The target is a putative transcriptional regulator from Treponema, or possibly a single domain of that protein.

Target sequence: MDEKNKPVINLEATAANIKDFRLRKGYSVRDLQKIFGFSSVEAIYGWEKGKYLPSIDNLIILASIYGVSVDDIIIKG

The binder is a nanobody, numbered sequentially along its chain rather than by an antibody scheme.

Starting sequence: QVQLQESGGGLVQAGSSLRLACAATGSIDFILEMGWYRQAPGKQRGMVAIIMPGDITKYADSVKGRFTISRDNAKNTVYLQMNSLKPEDTATYYCHAWVVRRIGGRPHVYNYWGQGTQVTVSS

The two are predicted to dock like this:
């Protein structure tokens, strides 16, 4: 297993990917807030700035609404 | 539940215009996509036009420049303006919506279809 294939998530790259997929779909951060039913946009900004990953459940939801797989969102290495 | 109601179909001559409307009603937390698909006898249902948040649209090549999709978010309604109609546009047109409904606080994604409206274009 080379360094690119280590099962360690690259938080910064994954965050950038989450934001890029949102922008491709034309969703605002407030659109995602409505979709998830969050009381604020804080969690979504946290995901897109790389402060923390979405939960596994929230990653599954993101993949579904973006029309991609979880593997497309997650960047390893 | 969610229901999609199409209207605006009919029989017209080639070169004419029609405007379809589709209203979505029911328990909707967010609309991810709405659009129009069509099916002619003996053919598979195919995408005609879709619209997403931010007014991002996609069209089948066969309708580009002739059809325009738009929406009224206040009414959860999409429209398909069909100009320069051709006999090959003859089909049943179905409204489609890709919808989020939160069940127990968790978002779920559902697809809904209308019953269809007939568009017939005579030569």
């Amino acid at each position: 297993m080379d360094e690119k294939n280590k099962p360690v998530i690259n938080l910064e790259a994954t965050a950038a990917n989450i934001k890029d997929f949102r922008l491709r779909k034309g969703y605002s951060v407030r659109d995602l807030q409505k979709i998830f039913g969050f009381s604020s946009v804080e969690a979504i900004y946290g995901w897109e700035k790389g402060k923390y990953l979405p939960s596994i459940d929230n990653l599954i939801i993101l993949a579904s609404i973006y029309g991609v797989s979880v593997d497309d969102i997650i960047i390893k290495g | 539940q969610v229901q999609l109601q199409e209207s605006g179909g009919g029989l017209v001559q080639a070169g004419s215009s029609l405007r379809l409307a589709c209203a979505a009603t029911g328990s909707i937390d967010f609309i991810l996509e709405m659009g129009w698909y069509r099916q002619a006898p003996g053919k598979q249902r195919g995408m005609v036009a879709i619209i997403m948040p931010g007014d991002i649209t996609k069209y089948a090549d066969s309708v580009k420049g002739r059809f325009t999709i738009s929406r009224d978010n206040a009414k959860n309604t999409v429209y398909l303006q069909m100009n320069s109609l051709k006999p090959e546009d003859t089909a049943t047109y179905y409204c489609h919506a890709w919808v989020v409904r939160r069940i127990g606080g968790r978002p779920h994604v559902y697809n809904y279809w209308g019953q269809g409206t007939q568009v017939t274009v005579s030569s």

The site on the target is mostly helical. Y27, I35, F36, I61 and I65 offer nonpolar surface, bordered by the charged or polar R24, K25, D31, K34, D57, N58 and S64 and by the loop glycines G26 and G37. All structures and binding effects described here are predictions, and none has been measured.

At the start, the binder's CDR1 lays F30 against target D31, K34 and I35, and L32 against Y27, I35 and I65. In CDR2, M52 rests on target K25 and P53 on Y27. CDR3 places W98 on target S64 and I65, V100 on I35, and P107 on F36 and I61, while its R102 hydrogen-bonds to the K34 backbone and its R106 forms a salt bridge with D57. This design is the first running best, and every substitution below is in the binder.

L32→N, in CDR1, appears highly detrimental to predicted binding. Leucine sits among target Y27, I35 and I65, whereas the asparagine mutant cannot be placed on the target with confidence. The side chains are similar in size, so the likely problem is a polar amide giving up water for nonpolar surroundings. Leucine stays.

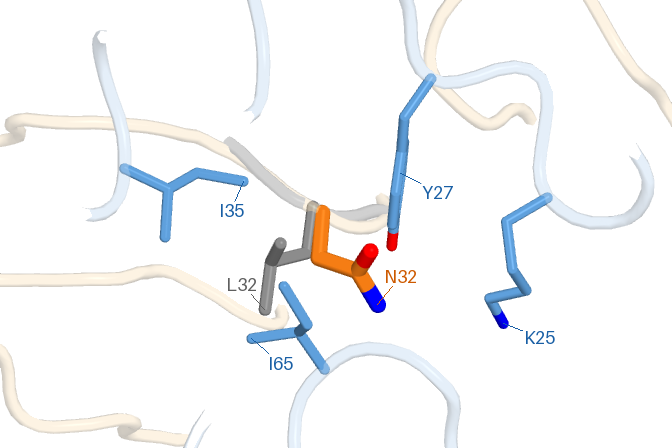
L32→N laid onto the earlier design's pose near target K25, Y27, I35 and I65, with the old side chain gray, the new one orange and target residues blue. Throughout, dashed lines are the polar contacts of just the one model drawn; the description keeps to bonds found in a majority of the models.

One would expect the M52→R mutant, compared with the running best, to bind the target far more tightly. This CDR2 methionine only rests against target K25. Arginine keeps that contact, extends to Y27 and hydrogen-bonds to the K25 backbone. It also brings positive charge close to the lysine, but the added packing and hydrogen bond apparently outweigh the repulsion. This mutant becomes the running best.

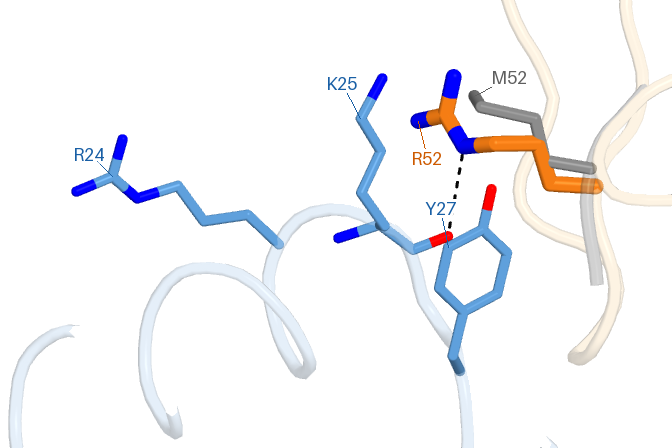
M52→R beside target R24, K25 and Y27.

L32→Y together with I56→T renders the binder much less potent at binding the target, by prediction. In the running best, L32 has its nonpolar contacts and now a hydrogen bond from its backbone to target Y27, while I56 in CDR2 merely grazes G26. The mutant has no reliable pose. Crowding by tyrosine is plausible, but this pair cannot separate the effects, and neither substitution is kept.

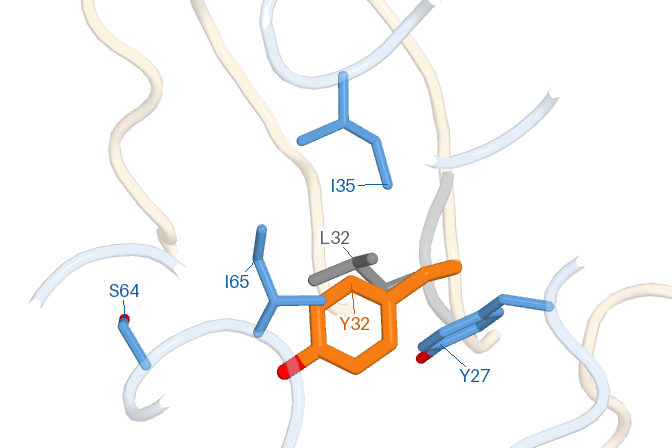
L32→Y superimposed on the earlier design's pose, with target Y27, I35, S64 and I65.

L32→F appears very damaging to modelled binding. Leucine's fit against target Y27, I35 and I65 gives way to an uncertain placement of the whole binder. Phenylalanine is nonpolar too, so hydrophobicity alone is evidently insufficient, and a broad, rigid ring may not fit here. The running best is unchanged.

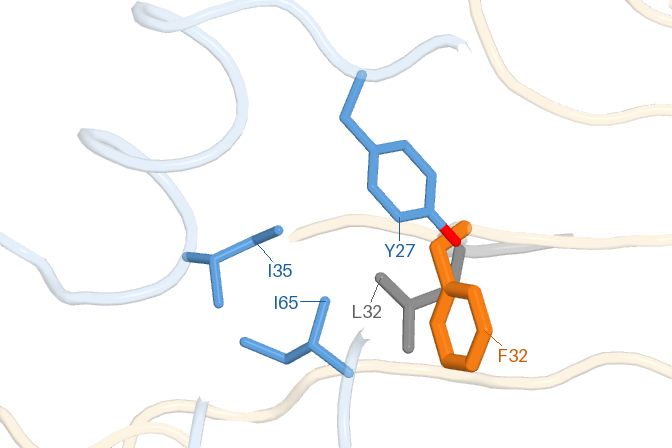
L32→F overlaid on the earlier design's pose, with target Y27, I35 and I65.

One would expect F30→L, in CDR1, to make the binder hold the target much more weakly. The phenylalanine ring lies across target D31, K34 and I35, and with leucine no dependable pose emerges. A flat ring can cover the carbon portions of charged side chains as well as an isoleucine, and leucine presumably covers too little. F30 remains.

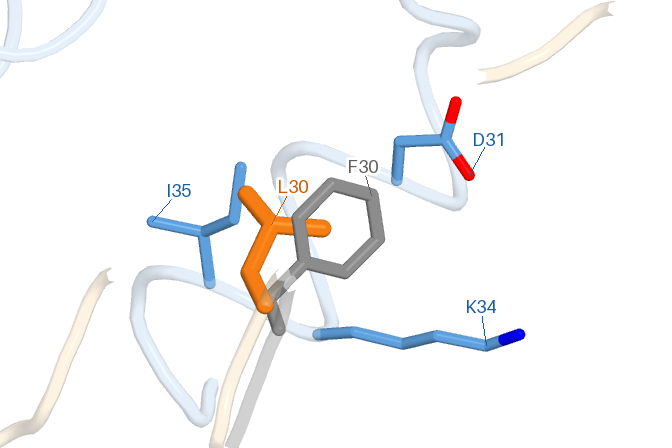
F30→L placed in the earlier design's pose, with target D31, K34 and I35.

R52→E leaves the binder far less potent in the prediction. Glutamate does form a salt bridge with target K25, but it gives up arginine's hydrogen bond to the K25 backbone and its packing on K25 and Y27. Elsewhere, the bond from the binder's L32 backbone to target Y27 disappears, and W98 and V109 lose contact with target G67 and S64, respectively. Reach and hydrogen-bond donation seem to matter more here than complementary charge, and arginine is retained.

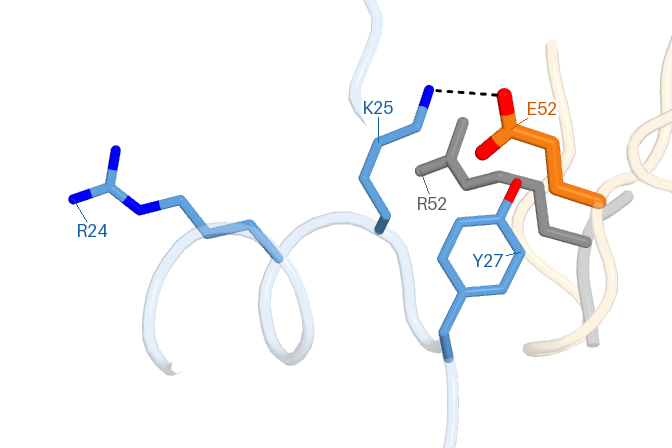
R52→E beside target R24, K25 and Y27.

V100→L, in CDR3, appears strongly unfavorable for predicted binding. Valine rests on target I35, while the leucine mutant finds no convincing position on the target. Binder F30 and L32 also lean on I35, so there may be little room for a longer side chain. Valine stays.

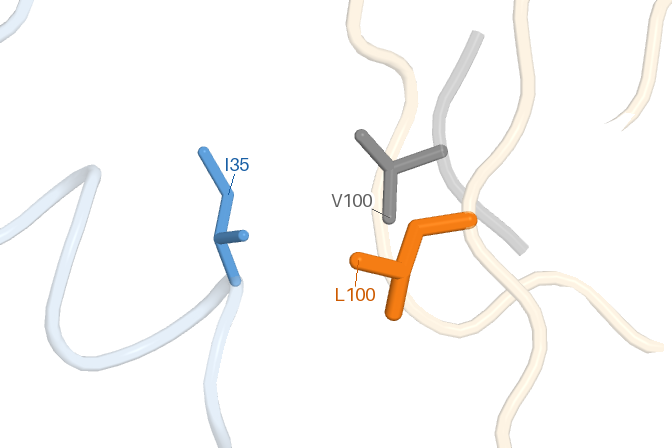
V100→L beside target I35.

The F30→Y mutant would be expected to bind far more weakly than the running best. Tyrosine preserves the packing on target D31, K34 and I35 and adds a hydrogen bond to D31, so the contacts do not explain the loss. Stripping water from the hydroxyl and carboxylate might cost more than their pairing returns. The substitution is dropped.

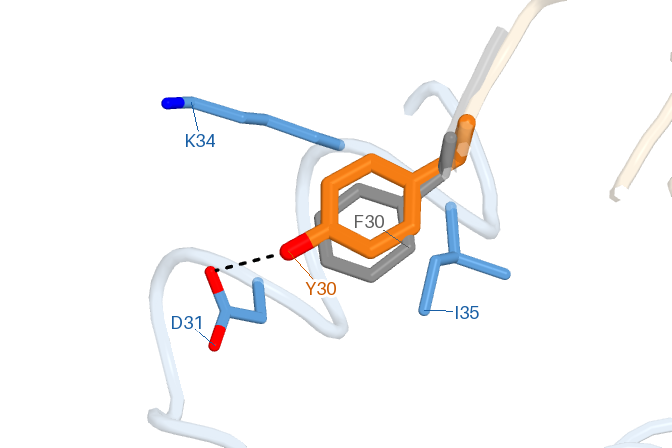
F30→Y with target D31, K34 and I35.

G54→A combined with R102→H makes the binder more potent in the prediction. In CDR2, glycine has no steady contact, and alanine just brushes target G26. In CDR3, arginine bonds to the target's K34 backbone and rests on G37, whereas histidine hydrogen-bonds to the backbone of both K34 and I35. Meanwhile, binder R106 gains a hydrogen bond to target N58, W98 shifts from G67 to S64, P107 leaves I35 and V109 slips back from S64. Histidine may suit the exposed backbone at the end of this helix, and alanine may steady its loop, but neither can be credited alone. Both enter the running best.

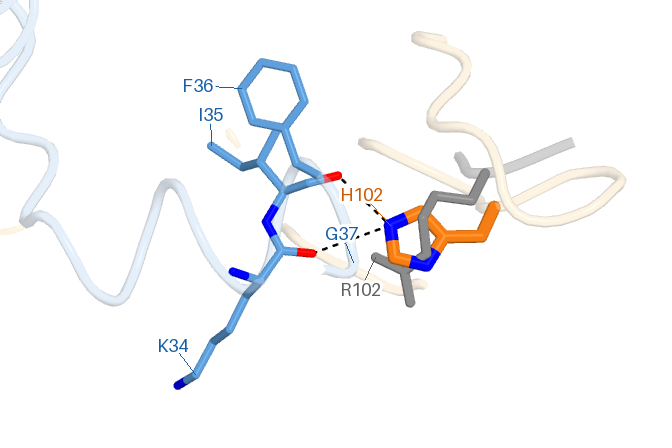
R102→H with target K34, I35, F36 and G37.

P53→Y paired with V100→K appears severely detrimental to computed binding. Beforehand, the proline lies on target Y27 and the valine on I35; afterward, the binder's position is uncertain. Tyrosine adds bulk and removes proline's restraint on CDR2, while lysine puts a long, charged side chain at a nonpolar contact. Either could be responsible, and both are discarded.

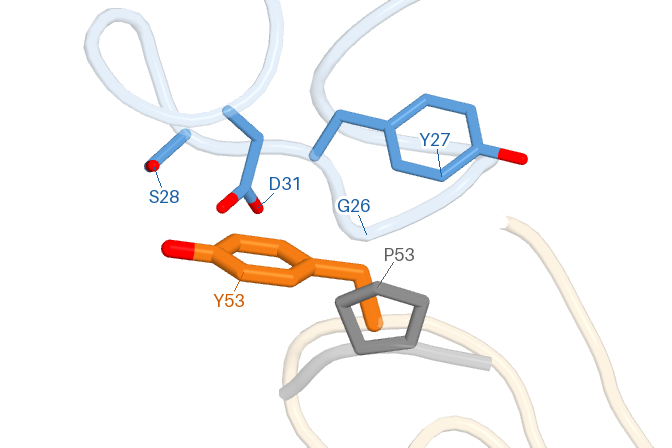
P53→Y laid onto the earlier design's pose, with target G26, Y27, S28 and D31.

One would expect the H102→F mutant to bind much less tightly than the running best. Phenylalanine settles against target I35, F36 and G37, but its ring cannot make histidine's hydrogen bonds to the K34 and I35 backbone. Binder R106 also loses its bond to target N58. Since arginine and histidine both bond to this stretch of backbone, the position seems to call for a donor. Histidine is kept.

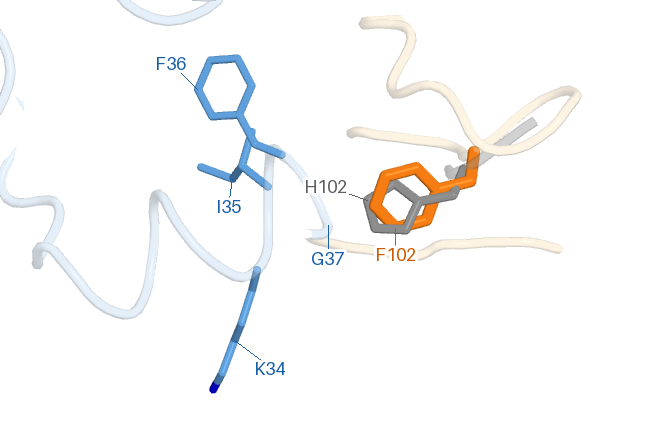
H102→F with target K34, I35, F36 and G37.

F30→L, tried on the present running best, renders the binder far less potent by prediction. Phenylalanine now spans target Y27, D31, K34 and I35, and leucine, which this time has a pose, reaches only D31 and I35. Binder L32 loses its hydrogen bond to target Y27 and its contact with I35. W98 moves from target S64 to G67, and binder H102 and P107 meet I35, evidently without compensating. The ring may help seat the rest of CDR1, and it stays.

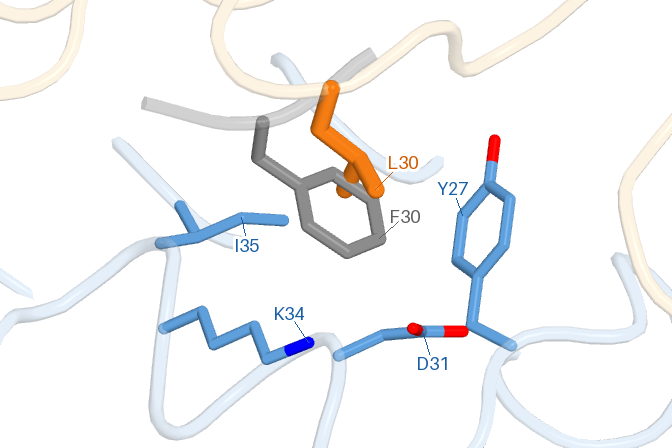
F30→L with target Y27, D31, K34 and I35.

L32→Y on its own appears very harmful to predicted binding. Leucine is anchored at target Y27, I35 and I65, while the tyrosine mutant has no trustworthy pose. Tyrosine therefore needs no help from I56→T to disrupt the modelled complex, in keeping with limited space at this position. The running best stands.

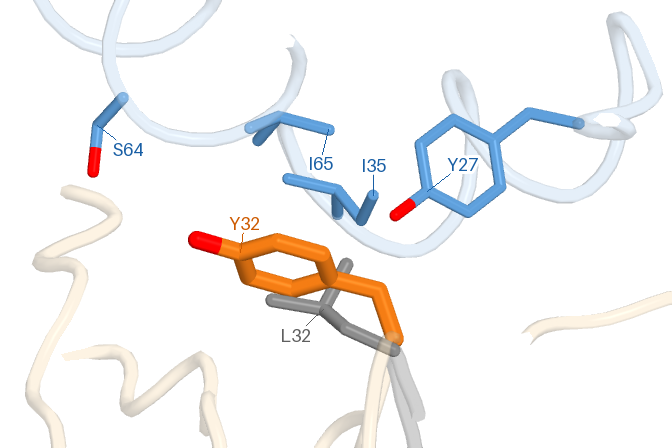
L32→Y superimposed on the earlier design's pose, with target Y27, I35, S64 and I65.

Compared with the running best, the F30→D mutant is expected to bind far more weakly. Aspartate forms a salt bridge with target K34 and still touches I35, but loses the ring's contacts with Y27 and D31. Binder H102 lets go of the target's K34 backbone, and other CDR3 contacts rearrange. As with R52→E, pairing with a lysine apparently cannot repay lost packing, and the nearby target D31 may also repel the new charge. Phenylalanine is retained.

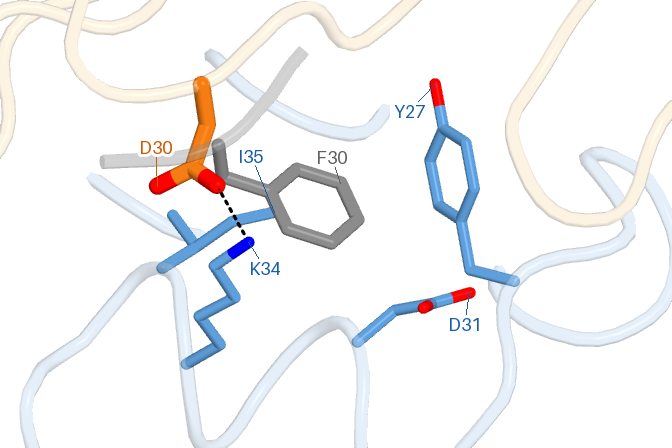
F30→D with target Y27, D31, K34 and I35.

L32→I makes the binder much less potent in the modelled complex. Isoleucine still meets target Y27 and I65, but the contact with I35 and the backbone hydrogen bond to Y27 are gone, as is the bond from binder R106 to target N58. These isomers differ in where they branch, which suggests that the position depends on exact shape as well as size and hydrophobicity. Leucine remains.

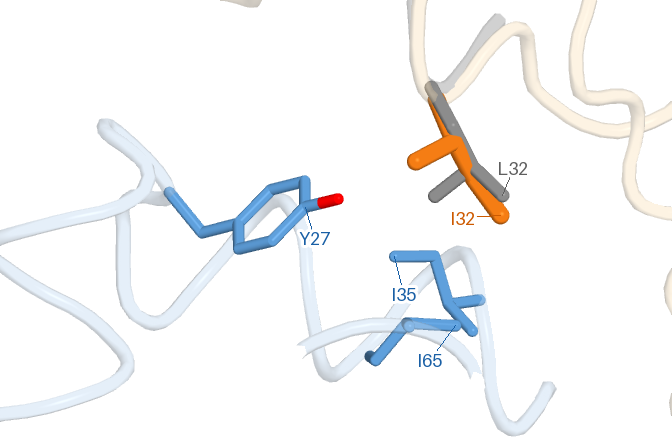
L32→I with target Y27, I35 and I65.

V109→L, in CDR3, appears beneficial to predicted binding. Valine only skims target S64, and the longer leucine lightly touches both S64 and I65. A little more nonpolar cover at the edge of the site may help, although such faint contacts are an incomplete explanation. This mutant becomes the running best.

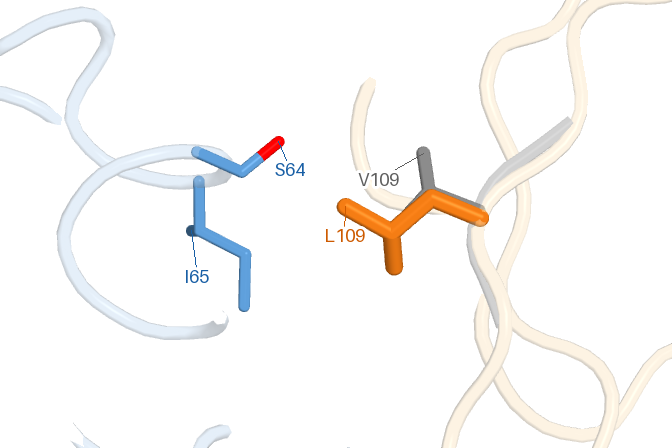
V109→L beside target S64 and I65.

One would expect L32→F, made on this new running best, to weaken binding greatly. Leucine holds its usual contacts with target Y27, I35 and I65, and phenylalanine again leaves the binder without a credible pose. The substitutions elsewhere do not seem to have made room for a ring, and leucine is kept.

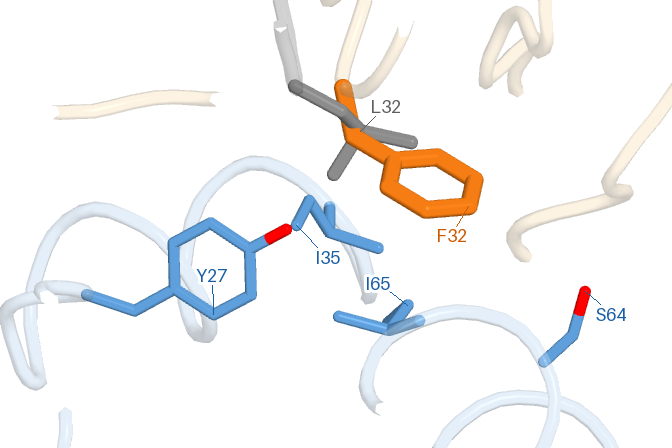
L32→F overlaid on the earlier design's pose, with target Y27, I35, S64 and I65.

The best design overall carries M52→R, G54→A, R102→H and V109→L. It is predicted to bind far more tightly than the starting nanobody, and its interface is modelled with confidence.

Final sequence: QVQLQESGGGLVQAGSSLRLACAATGSIDFILEMGWYRQAPGKQRGMVAIIRPADITKYADSVKGRFTISRDNAKNTVYLQMNSLKPEDTATYYCHAWVVRHIGGRPHLYNYWGQGTQVTVSS

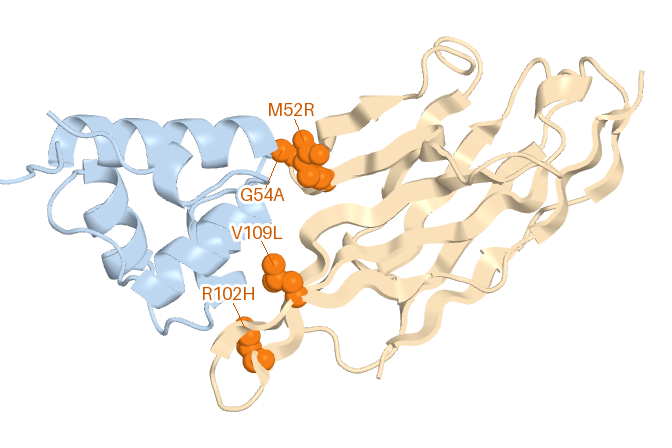
The whole final complex, with the target pale blue, the binder pale orange and the side chains that differ from the start as orange spheres.

The predictions favor a binder that fits closely around target Y27, I35 and I65. That means an unsubstituted phenyl ring at binder position 30, leucine specifically at 32 and a compact valine at 100. Binder P53, W98 and P107 extend the packing, though none is varied alone. Around this core, the predictions favor side chains that donate hydrogen bonds to the target's backbone: arginine at 52 for K25, and histidine at 102 for K34 and I35, the latter adopted together with alanine at 54. Binder R106 supplies a polar link to target N58, and leucine is preferred to valine at 109.

They disfavor aromatic, polar or differently branched replacements at 32, a smaller side chain or an added hydroxyl at 30, extra length at 100 and a purely nonpolar ring at 102. They also argue against placing acids at 30 or 52 to pair with the target's lysines, since those salt bridges come at the expense of packing and backbone hydrogen bonds.